Mutations in a minibinder against the thylakoid lumenal 19 kDa protein

The target is the chloroplastic thylakoid lumenal 19 kDa protein of Arabidopsis thaliana.

Target sequence: EGNQTYKIYYGTAASAANYGGYGGNSDRKTSAEYVYDVPEGWKERLVSKVEKGTNGTDSEFYNPKKKTEKEYLTFLAGFRQLAPRDVILNNLALSDVELQDLIAGADKVVSEERKDETGQVYYLYEIDGVGKHSLITVTCSKNRLYAHFVNAPAPEWNRDHDTLTHLRDSFKTVSSS

Starting binder sequence: MSVEELLKLAEELIKEAKDPKTKARLERIYEILKKYAPYLREFPMLKKRFQEYLEAAKRKIRQ

Co-folded model of the target and the binder:
Amino acid sequence: EGNQTYKIYYGTAASAANYGGYGGNSDRKTSAEYVYDVPEGWKERLVSKVEKGTNGTDSEFYNPKKKTEKEYLTFLAGFRQLAPRDVILNNLALSDVELQDLIAGADKVVSEERKDETGQVYYLYEIDGVGKHSLITVTCSKNRLYAHFVNAPAPEWNRDHDTLTHLRDSFKTVSSS
Amino acid sequence: MSVEELLKLAEELIKEAKDPKTKARLERIYEILKKYAPYLREFPMLKKRFQEYLEAAKRKIRQ
Repeated sequence: EGNQTYKIYYGTAASAANYGGYGGNSDRKTSAEYVYDVPEGWKERLVSKVEKGTNGTDSEFYNPKKKTEKEYLTFLAGFRQLAPRDVILNNLALSDVELQDLIAGADKVVSEERKDETGQVYYLYEIDGVGKHSLITVTCSKNRLYAHFVNAPAPEWNRDHDTLTHLRDSFKTVSSS
Repeated sequence: MSVEELLKLAEELIKEAKDPKTKARLERIYEILKKYAPYLREFPMLKKRFQEYLEAAKRKIRQ
């Protein structure tokens, strides 16, 4: 994939501008709470307040040529620390029928723990299910459980797996201290 | 609800569920609750989410 280029998405917990904090009036880079890379050419799906309140989705980008090849970020408030990896994954799946089905159909879920240079702990999950591949990165920061998802149908995963793995590796929460 | 009460509820719902996918999901939740019971007492938000799921499943299965 030597020619893929990326832009950086700077996310806030209220990715849509609040009434007094218009998206165009704020420097998202200095106020970002998380970041991830987006392939050039992918499009943003605007996430409504109703959806955010329902499933926690804060931002999403997708390949316009295949809209099920996509990445998105969720967060849930009230999480002070990480629990064991399979507890976390199954807790995320409680509100995500597609994830539940993917886990059920997969031969195994591969997971690992990584720590970045600031000491922030991330759990990484890879699920190779029937017809679909999912890369999930989870961390707790500032009383929130963040989860970044990179999903693709099997053909797109086979074609684009280096790009999709890059997207997974790009997700980080931002410390402002 | 205590983790023990959640385990008992999950076990009852597994026996009552008719849909194989629902049964499998409940079995996975049961195994997680059983394996991690001591830790879940220290993670009230995680326990609450499992409880909410089981209560919603109870309403659906027993309607």

All structures and outcomes here are computed predictions rather than measurements, and real binding may differ.

The first mutant has asparagine in place of the binder's Phe43 and leucine in place of Phe50. Phe43, in a loop, rests on target Gln81, Leu82 and Ala83, while Phe50, in helix 3, lies against target Asn91 and Leu94. Relative to the starting design, predicted binding is about unchanged. Asn43 makes no steady contact and Leu50 keeps only target Leu94. New contacts elsewhere, such as binder Tyr39 with target Ala83, may offset the losses. The starting design remains the current lead.

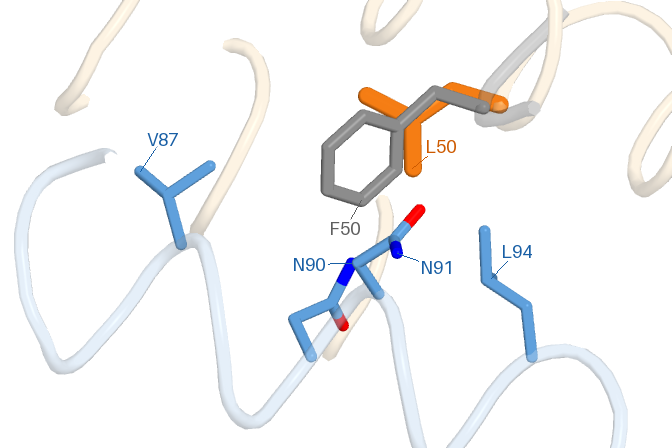
Leucine in place of binder Phe50, with the old side chain gray, the new one orange, and target Val87, Asn90, Asn91 and Leu94 blue. Each close-up shows one of several predicted models, with close polar atoms joined by dashes; the text goes by what most predictions agree on, which may be fewer bonds.

The next mutant puts lysine in place of Met45 and threonine in place of Phe50, both in the binder's helix 3. Met45 covers target Gly78 and Phe79, and Phe50 meets target Asn91 and Leu94. This mutant's predicted affinity sinks below that of the current lead. Lys45 keeps the methionine's partners, but Thr50 only grazes target Leu94, and binder Leu46 loses its backbone hydrogen bond to target Asn91. Threonine may be too small and polar here, though the lysine could share the blame.

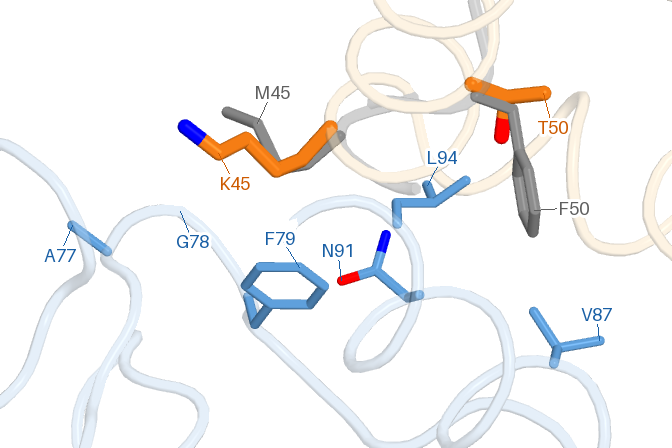
Lysine and threonine in place of binder Met45 and Phe50, with target Gly78, Phe79, Asn91 and Leu94.

In the binder's helix 2, phenylalanine goes in place of Arg25, which hydrogen-bonds to target Gln100 and forms a salt bridge with target Asp101. The mutation is predicted to render the binder more potent at binding the target. Phe25 gives up both polar interactions and lies against target Ala93, Leu94 and Gln100. Covering this largely nonpolar patch probably gains more than polar bonds that must compete with water. This mutant becomes the current lead.

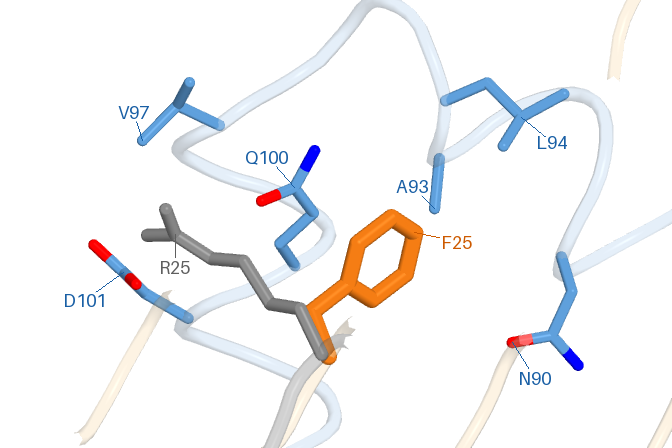
Phenylalanine in place of binder Arg25, with target Ala93, Leu94, Gln100 and Asp101.

Tryptophan in place of binder Lys21 comes with asparagine in place of Leu46. Lys21, in helix 2, pairs its charge with target Asp101, and Leu46, in helix 3, touches target Phe79 and Asn91. The computed call is far worse. The binder has no reliable placement, so new contacts cannot be read. Losing the salt bridge or setting a polar amide beside target Phe79 could each be costly.

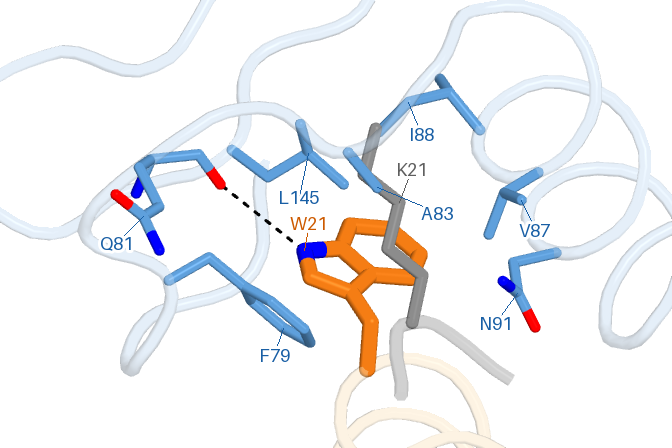
Tryptophan in place of binder Lys21, the old binder laid onto the new pose, with target Phe79, Val87 and Asn91.

Another mutant carries asparagine in place of binder Tyr39 and tyrosine in place of Met45. Tyr39, in helix 2, leans on target Pro84, and Met45 on target Gly78 and Phe79. With these mutations, the modelled binder appears to bind more tightly. Both positions keep their partners, and Tyr45 adds a hydrogen bond to the backbone of target Gln81. That bond may help, but neither mutation is tested alone. Both join Phe25 in the current lead.

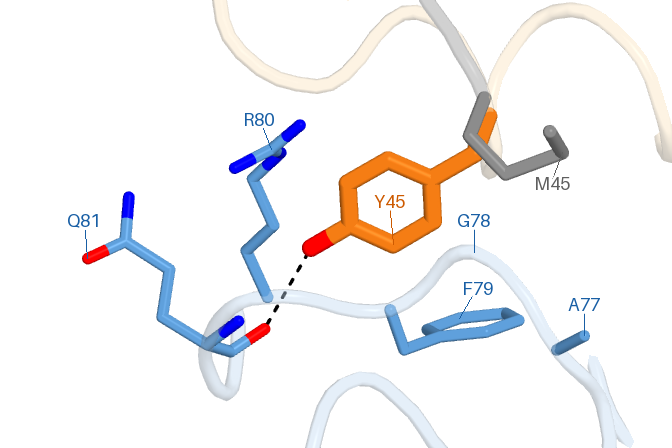
Tyrosine in place of binder Met45, with target Gly78, Phe79 and Gln81.

Aspartate now stands in place of binder Ile32, a helix 2 residue that fits against target Asp86, Val87 and Asn90. Relative to the current lead, predicted binding deteriorates sharply. Asp32 hydrogen-bonds to target Asn90 but loses the isoleucine's packing, and binder Phe25 comes away from target Ala93 and Leu94. A carboxylate is costly to strip of water and would be repelled by target Asp86, which likely outweighs the new bond.

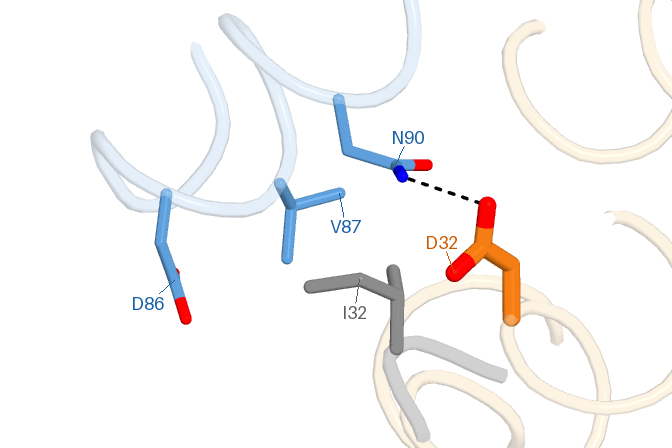
Aspartate in place of binder Ile32, with target Asp86, Val87 and Asn90.

Arginine returns in place of binder Phe25, whose ring covers target Ala93, Leu94 and Gln100. This mutant's affinity is expected to fall far below that of the current lead. Arg25 touches and hydrogen-bonds to target Gln100 but leaves the two nonpolar residues, and binder Arg28 loses its hold on target Asn90. The same preference for phenylalanine in two backgrounds supports the idea that covering this patch matters.

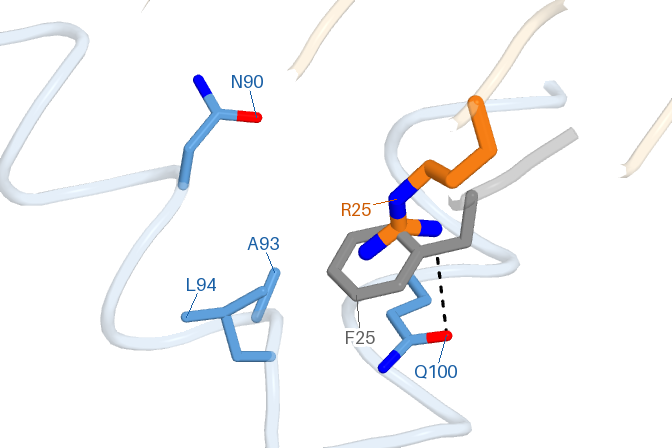
Arginine in place of binder Phe25, with target Asn90, Ala93, Leu94 and Gln100.

Phenylalanine in place of binder Asn39 is paired with serine in place of Tyr45. Asn39 touches target Pro84, while Tyr45 lies over target Gly78 and Phe79 and bonds to the backbone of target Gln81. In the prediction, the pair renders the binder much less potent at binding. Its position on the target is uncertain, so contacts offer no explanation. Serine may be too short to cover the target loop, but the effect of Phe39 cannot be separated out.

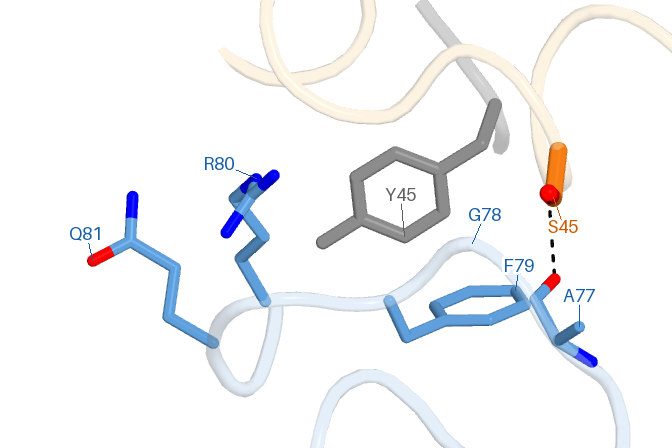
Serine in place of binder Tyr45, with target Gly78, Phe79 and Gln81.

The following mutant has tyrosine in place of binder Lys21, the salt-bridge partner of target Asp101, and methionine in place of binder Phe50, which sits against target Asn91 and Leu94. The call on predicted binding is much worse. No dependable bound arrangement emerges. The missing charge or the exchange of a rigid ring for a flexible chain could be responsible.

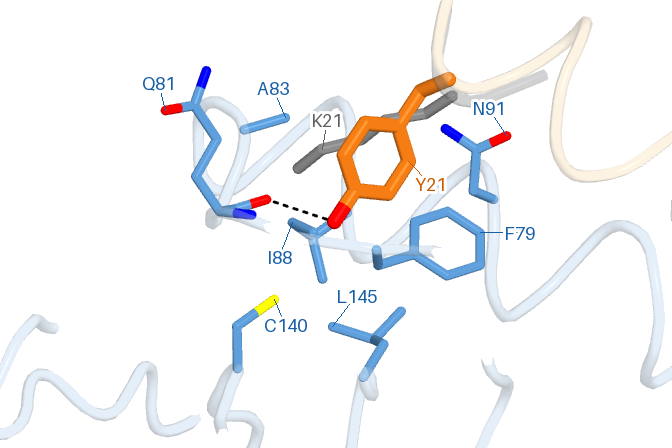
Tyrosine in place of binder Lys21, the old binder laid onto the new pose, with target Phe79, Ile88 and Asn91.

Glutamate goes in place of binder Tyr45, and tyrosine in place of Phe50. Tyr45 engages target Gly78, Phe79 and Gln81, and Phe50 engages target Asn91 and Leu94. With this pair, the modelled binder appears to bind far less tightly. Glu45 stays on the loop without the bond to target Gln81. Tyr50 keeps target Leu94 and hydrogen-bonds to target Asn90 and the Val87 backbone, while binder Lys35 loses its salt bridge to target Asp86. The new bonds may not repay the cost of burying a hydroxyl, or the glutamate may sit poorly beside target Phe79.

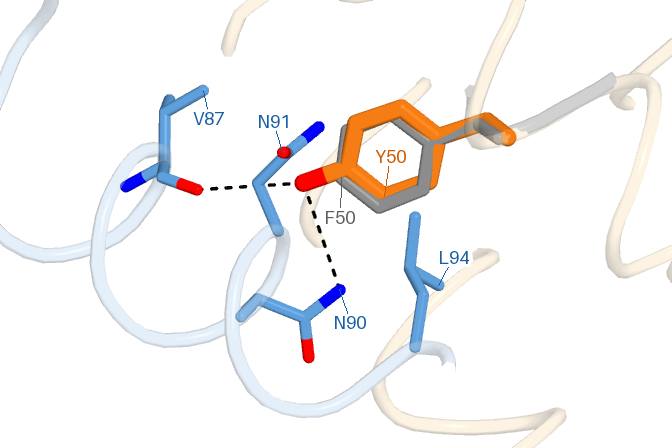
Tyrosine in place of binder Phe50, with target Val87, Asn90, Asn91 and Leu94.

A single mutation sets glutamine in place of binder Phe50, the ring against target Asn91 and Leu94. Compared with the current lead, computed binding deteriorates greatly. The complex is too uncertain to give contacts, but this time the loss belongs to position 50 alone. The site probably needs a sizeable nonpolar side chain, which also fits the tolerance of leucine in the first mutant.

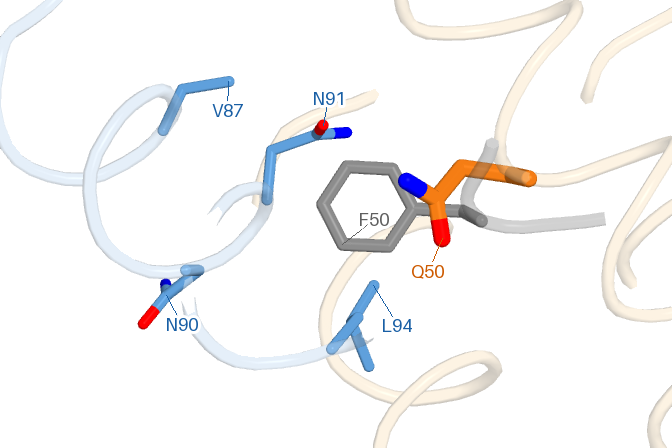
Glutamine in place of binder Phe50, with target Val87, Asn90, Asn91 and Leu94.

In the binder's helix 3, phenylalanine in place of Leu46 accompanies methionine in place of Tyr53. Leu46 touches target Phe79 and Asn91, bonding to the latter through its own backbone, and Tyr53 rests on target Leu94. This mutant's predicted affinity drops far below the current lead's. Phe46 keeps the leucine's contacts and also reaches target Ala83, Val87, Ile88 and Leu145, and Met53 still meets target Leu94. However, binder Phe25 loses target Ala93, and binder Arg28 loses target Ile103 and its bond to target Asn90. The larger ring may unseat helix 2, or Tyr53 may be hard to replace. A longer list of contacts need not mean a better fit.

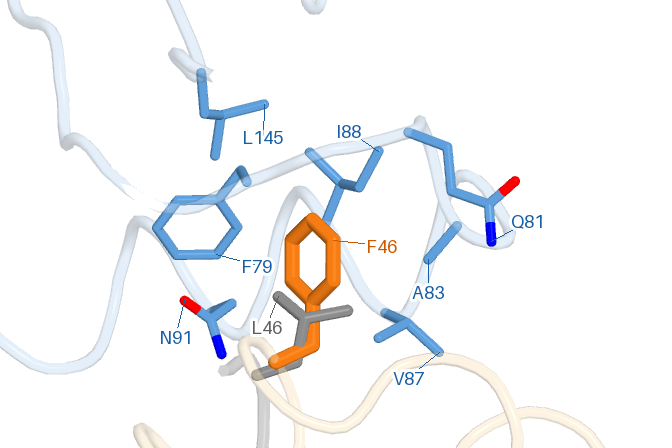
Phenylalanine in place of binder Leu46, with target Phe79, Ala83, Val87, Ile88, Asn91 and Leu145.

Isoleucine goes in place of binder Tyr53, whose partner is target Leu94. This mutation is expected to leave the binder far less potent at binding. It cannot be placed on the target with any certainty. Since isoleucine is hydrophobic, that property alone seems insufficient here, and the reach or flat face of the tyrosine may be what counts.

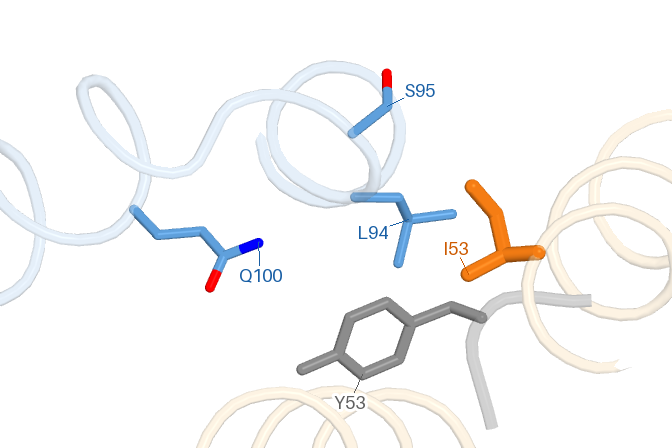
Isoleucine in place of binder Tyr53, with target Leu94, Ser95 and Gln100.

Next comes serine in place of binder Phe25, which spans target Ala93, Leu94 and Gln100. The predicted verdict is far worse. Ser25 only hydrogen-bonds to target Gln100, and binder Arg28 parts from target Asn90 and Ile103. The small side chain probably leaves the nonpolar patch uncovered and may give the neighbouring arginine less support.

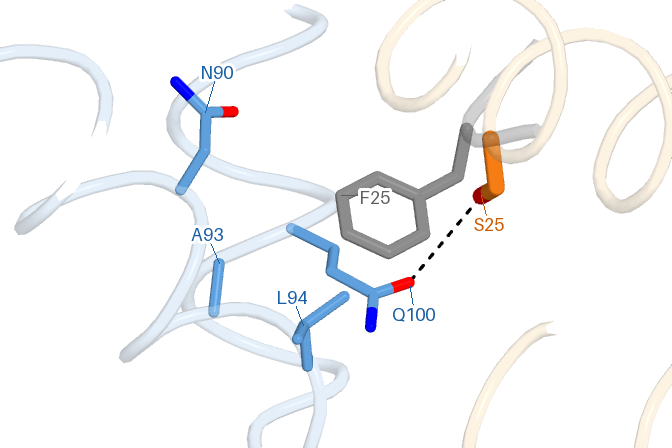
Serine in place of binder Phe25, with target Asn90, Ala93, Leu94 and Gln100.

Threonine in place of binder Arg28 is combined with phenylalanine in place of Tyr45. Arg28, in helix 2, hydrogen-bonds to target Asn90 and touches target Ile103, while Tyr45 covers target Gly78 and Phe79 and bonds to target Gln81. With both mutations, the binder is predicted to hold the target much less tightly. There is no trustworthy placement to inspect. Threonine lacks arginine's reach and phenylalanine lacks tyrosine's hydroxyl, and either could contribute.

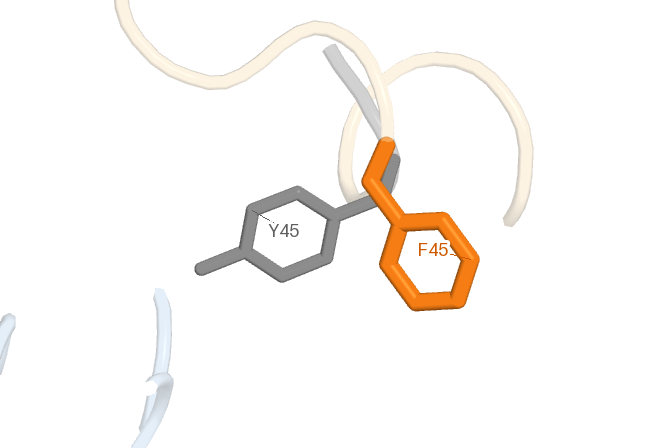
Phenylalanine in place of binder Tyr45, the old binder laid onto the new pose.

Glutamine goes in place of binder Phe25, and valine in place of Tyr45. The first ring contacts target Ala93, Leu94 and Gln100, the second target Gly78, Phe79 and Gln81. Relative to the current lead, predicted binding stays about level, and the lead is kept. Gln25 retains only target Gln100, Val45 retains target Gly78 and Phe79, and binder Arg28 loses target Asn90 and Ile103. These losses resemble those with Ser25, so the contacts do not explain the outcome. Valine may compensate, or glutamine may suit position 25 better than serine or arginine does.

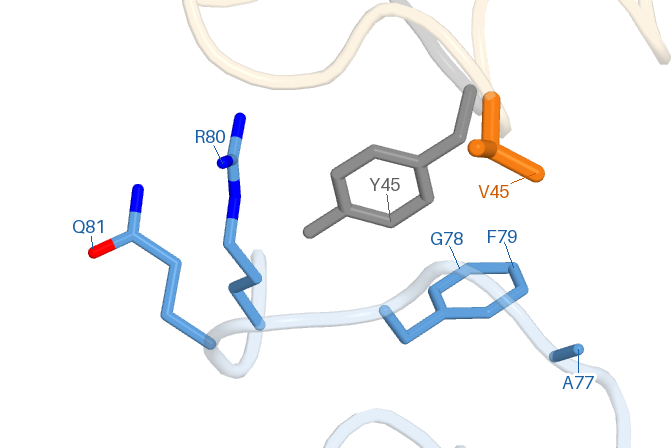
Valine in place of binder Tyr45, with target Gly78, Phe79 and Gln81.

Aspartate in place of binder Ile32 appears again, now with threonine in place of Leu46. Ile32 meets target Asp86, Val87 and Asn90, and Leu46 meets target Phe79 and Asn91. This mutant's computed affinity sinks far below that of the current lead. No well-defined complex is predicted. Asp32 is already damaging alone, so the result says little about threonine.

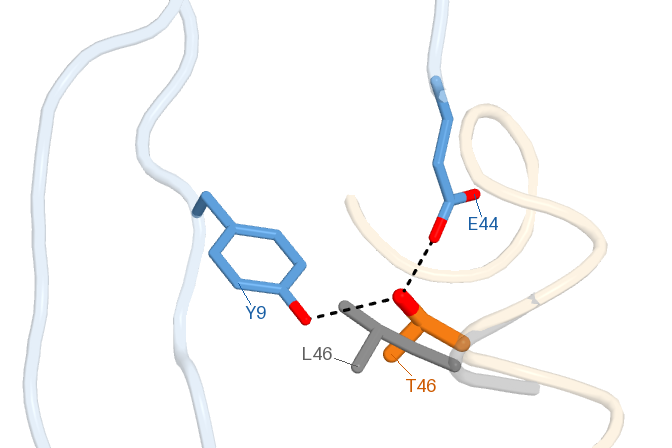
Threonine in place of binder Leu46, the old binder laid onto the new pose, with target Tyr9 and Glu44.

Glutamine in place of binder Phe43 comes with methionine in place of Tyr45. Phe43 lies on target Gln81 and Ala83, and Tyr45 on target Gly78 and Phe79, with its bond to the target's Gln81 backbone. The pair is predicted to make the binder more potent at binding. Gln43 touches target Gln81 and hydrogen-bonds to the backbone of target Leu82, while Met45 keeps the packing but not the bond. Binder Arg49 gains a hydrogen bond to target Ser95, and binder Lys35 loses its salt bridge to target Asp86. An amide plausibly suits the exposed backbone of a loop, though the credit belongs to the pair. This mutant becomes the current lead.

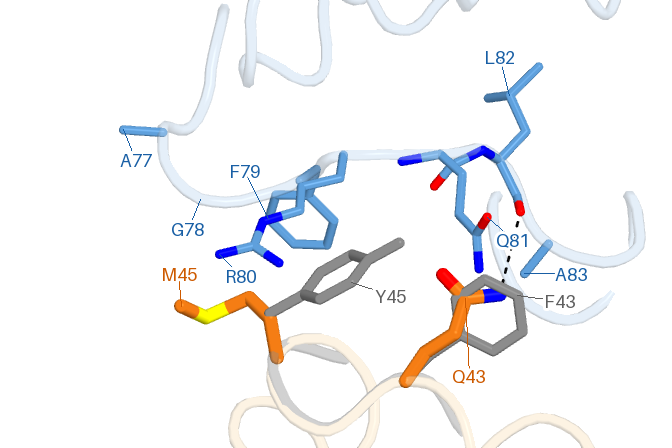
Glutamine and methionine in place of binder Phe43 and Tyr45, with target Gly78, Phe79, Gln81, Leu82 and Ala83.

In the binder's helix 2, serine goes in place of Ile29 and isoleucine in place of Leu40. Ile29 presses on target Leu94, and Leu40 only brushes target Val87. With these mutations, the modelled binder appears to bind less tightly than the current lead. Ser29 hydrogen-bonds to target Gln100 and the Leu94 backbone, and Ile40 lightly contacts target Asn91 and Leu94. The binder shifts, moving its Phe25 from target Ala93 and Leu94 to Ser95 and Val97. Lost nonpolar cover on target Leu94 is a plausible cause, though either mutation could drive the shift.

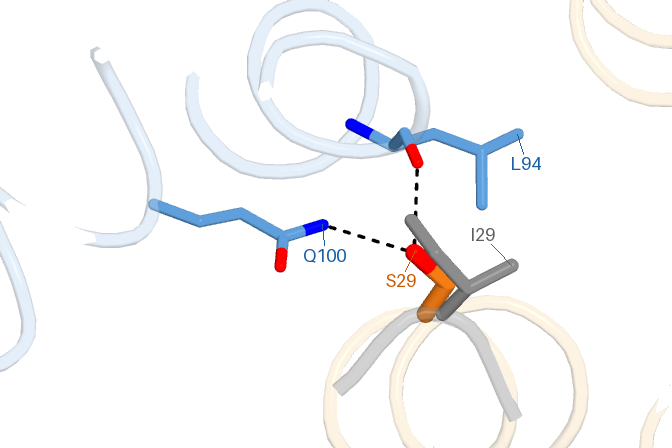
Serine in place of binder Ile29, the old binder laid onto the new pose, with target Leu94 and Gln100.

The best design overall carries Phe25, Asn39 and Gln43, with position 45 back at its original methionine. It is predicted to bind far better than the starting design, with a confidently modelled interface.

Final binder sequence: MSVEELLKLAEELIKEAKDPKTKAFLERIYEILKKYAPNLREQPMLKKRFQEYLEAAKRKIRQ

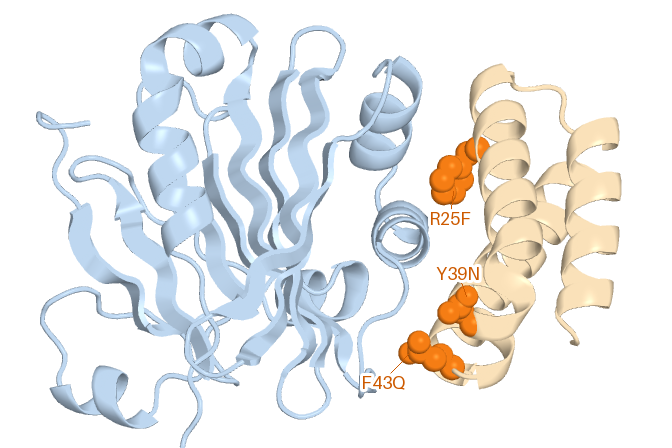
The whole final complex, target pale blue and binder pale orange, with side chains that differ from the start as orange spheres.

The predictions favor a binder that lays nonpolar side chains along the target's helical surface from Val87 to Leu94. Binder Phe25, Ile29, Phe50 and Tyr53 surround target Leu94, while binder Ile32 and Leu46 meet target Val87. Single mutations give the firmest support to aromatic rings at binder positions 25, 50 and 53 and to isoleucine at 32, although Gln25 and Leu50 are each tolerated within a double mutant.

Along the target loop, the favored combination is binder Met45 over target Gly78 and Phe79, binder Gln43 at the backbone of target Leu82, and binder Asn39 beside target Pro84. Polar side chains complete the interface: binder Lys21 pairs with target Asp101, binder Arg28 lies on target Asn90, binder Tyr36 bonds to target Asp86, and binder Arg49 bonds to target Asn91 and Ser95. None of these loop or polar contacts is tested in isolation.

The predictions disfavor a negative charge beside target Asp86, small polar residues in the nonpolar core and, less certainly, extra bulk at binder position 46. In the core, they generally favor keeping close nonpolar packing over trading it for a hydrogen bond.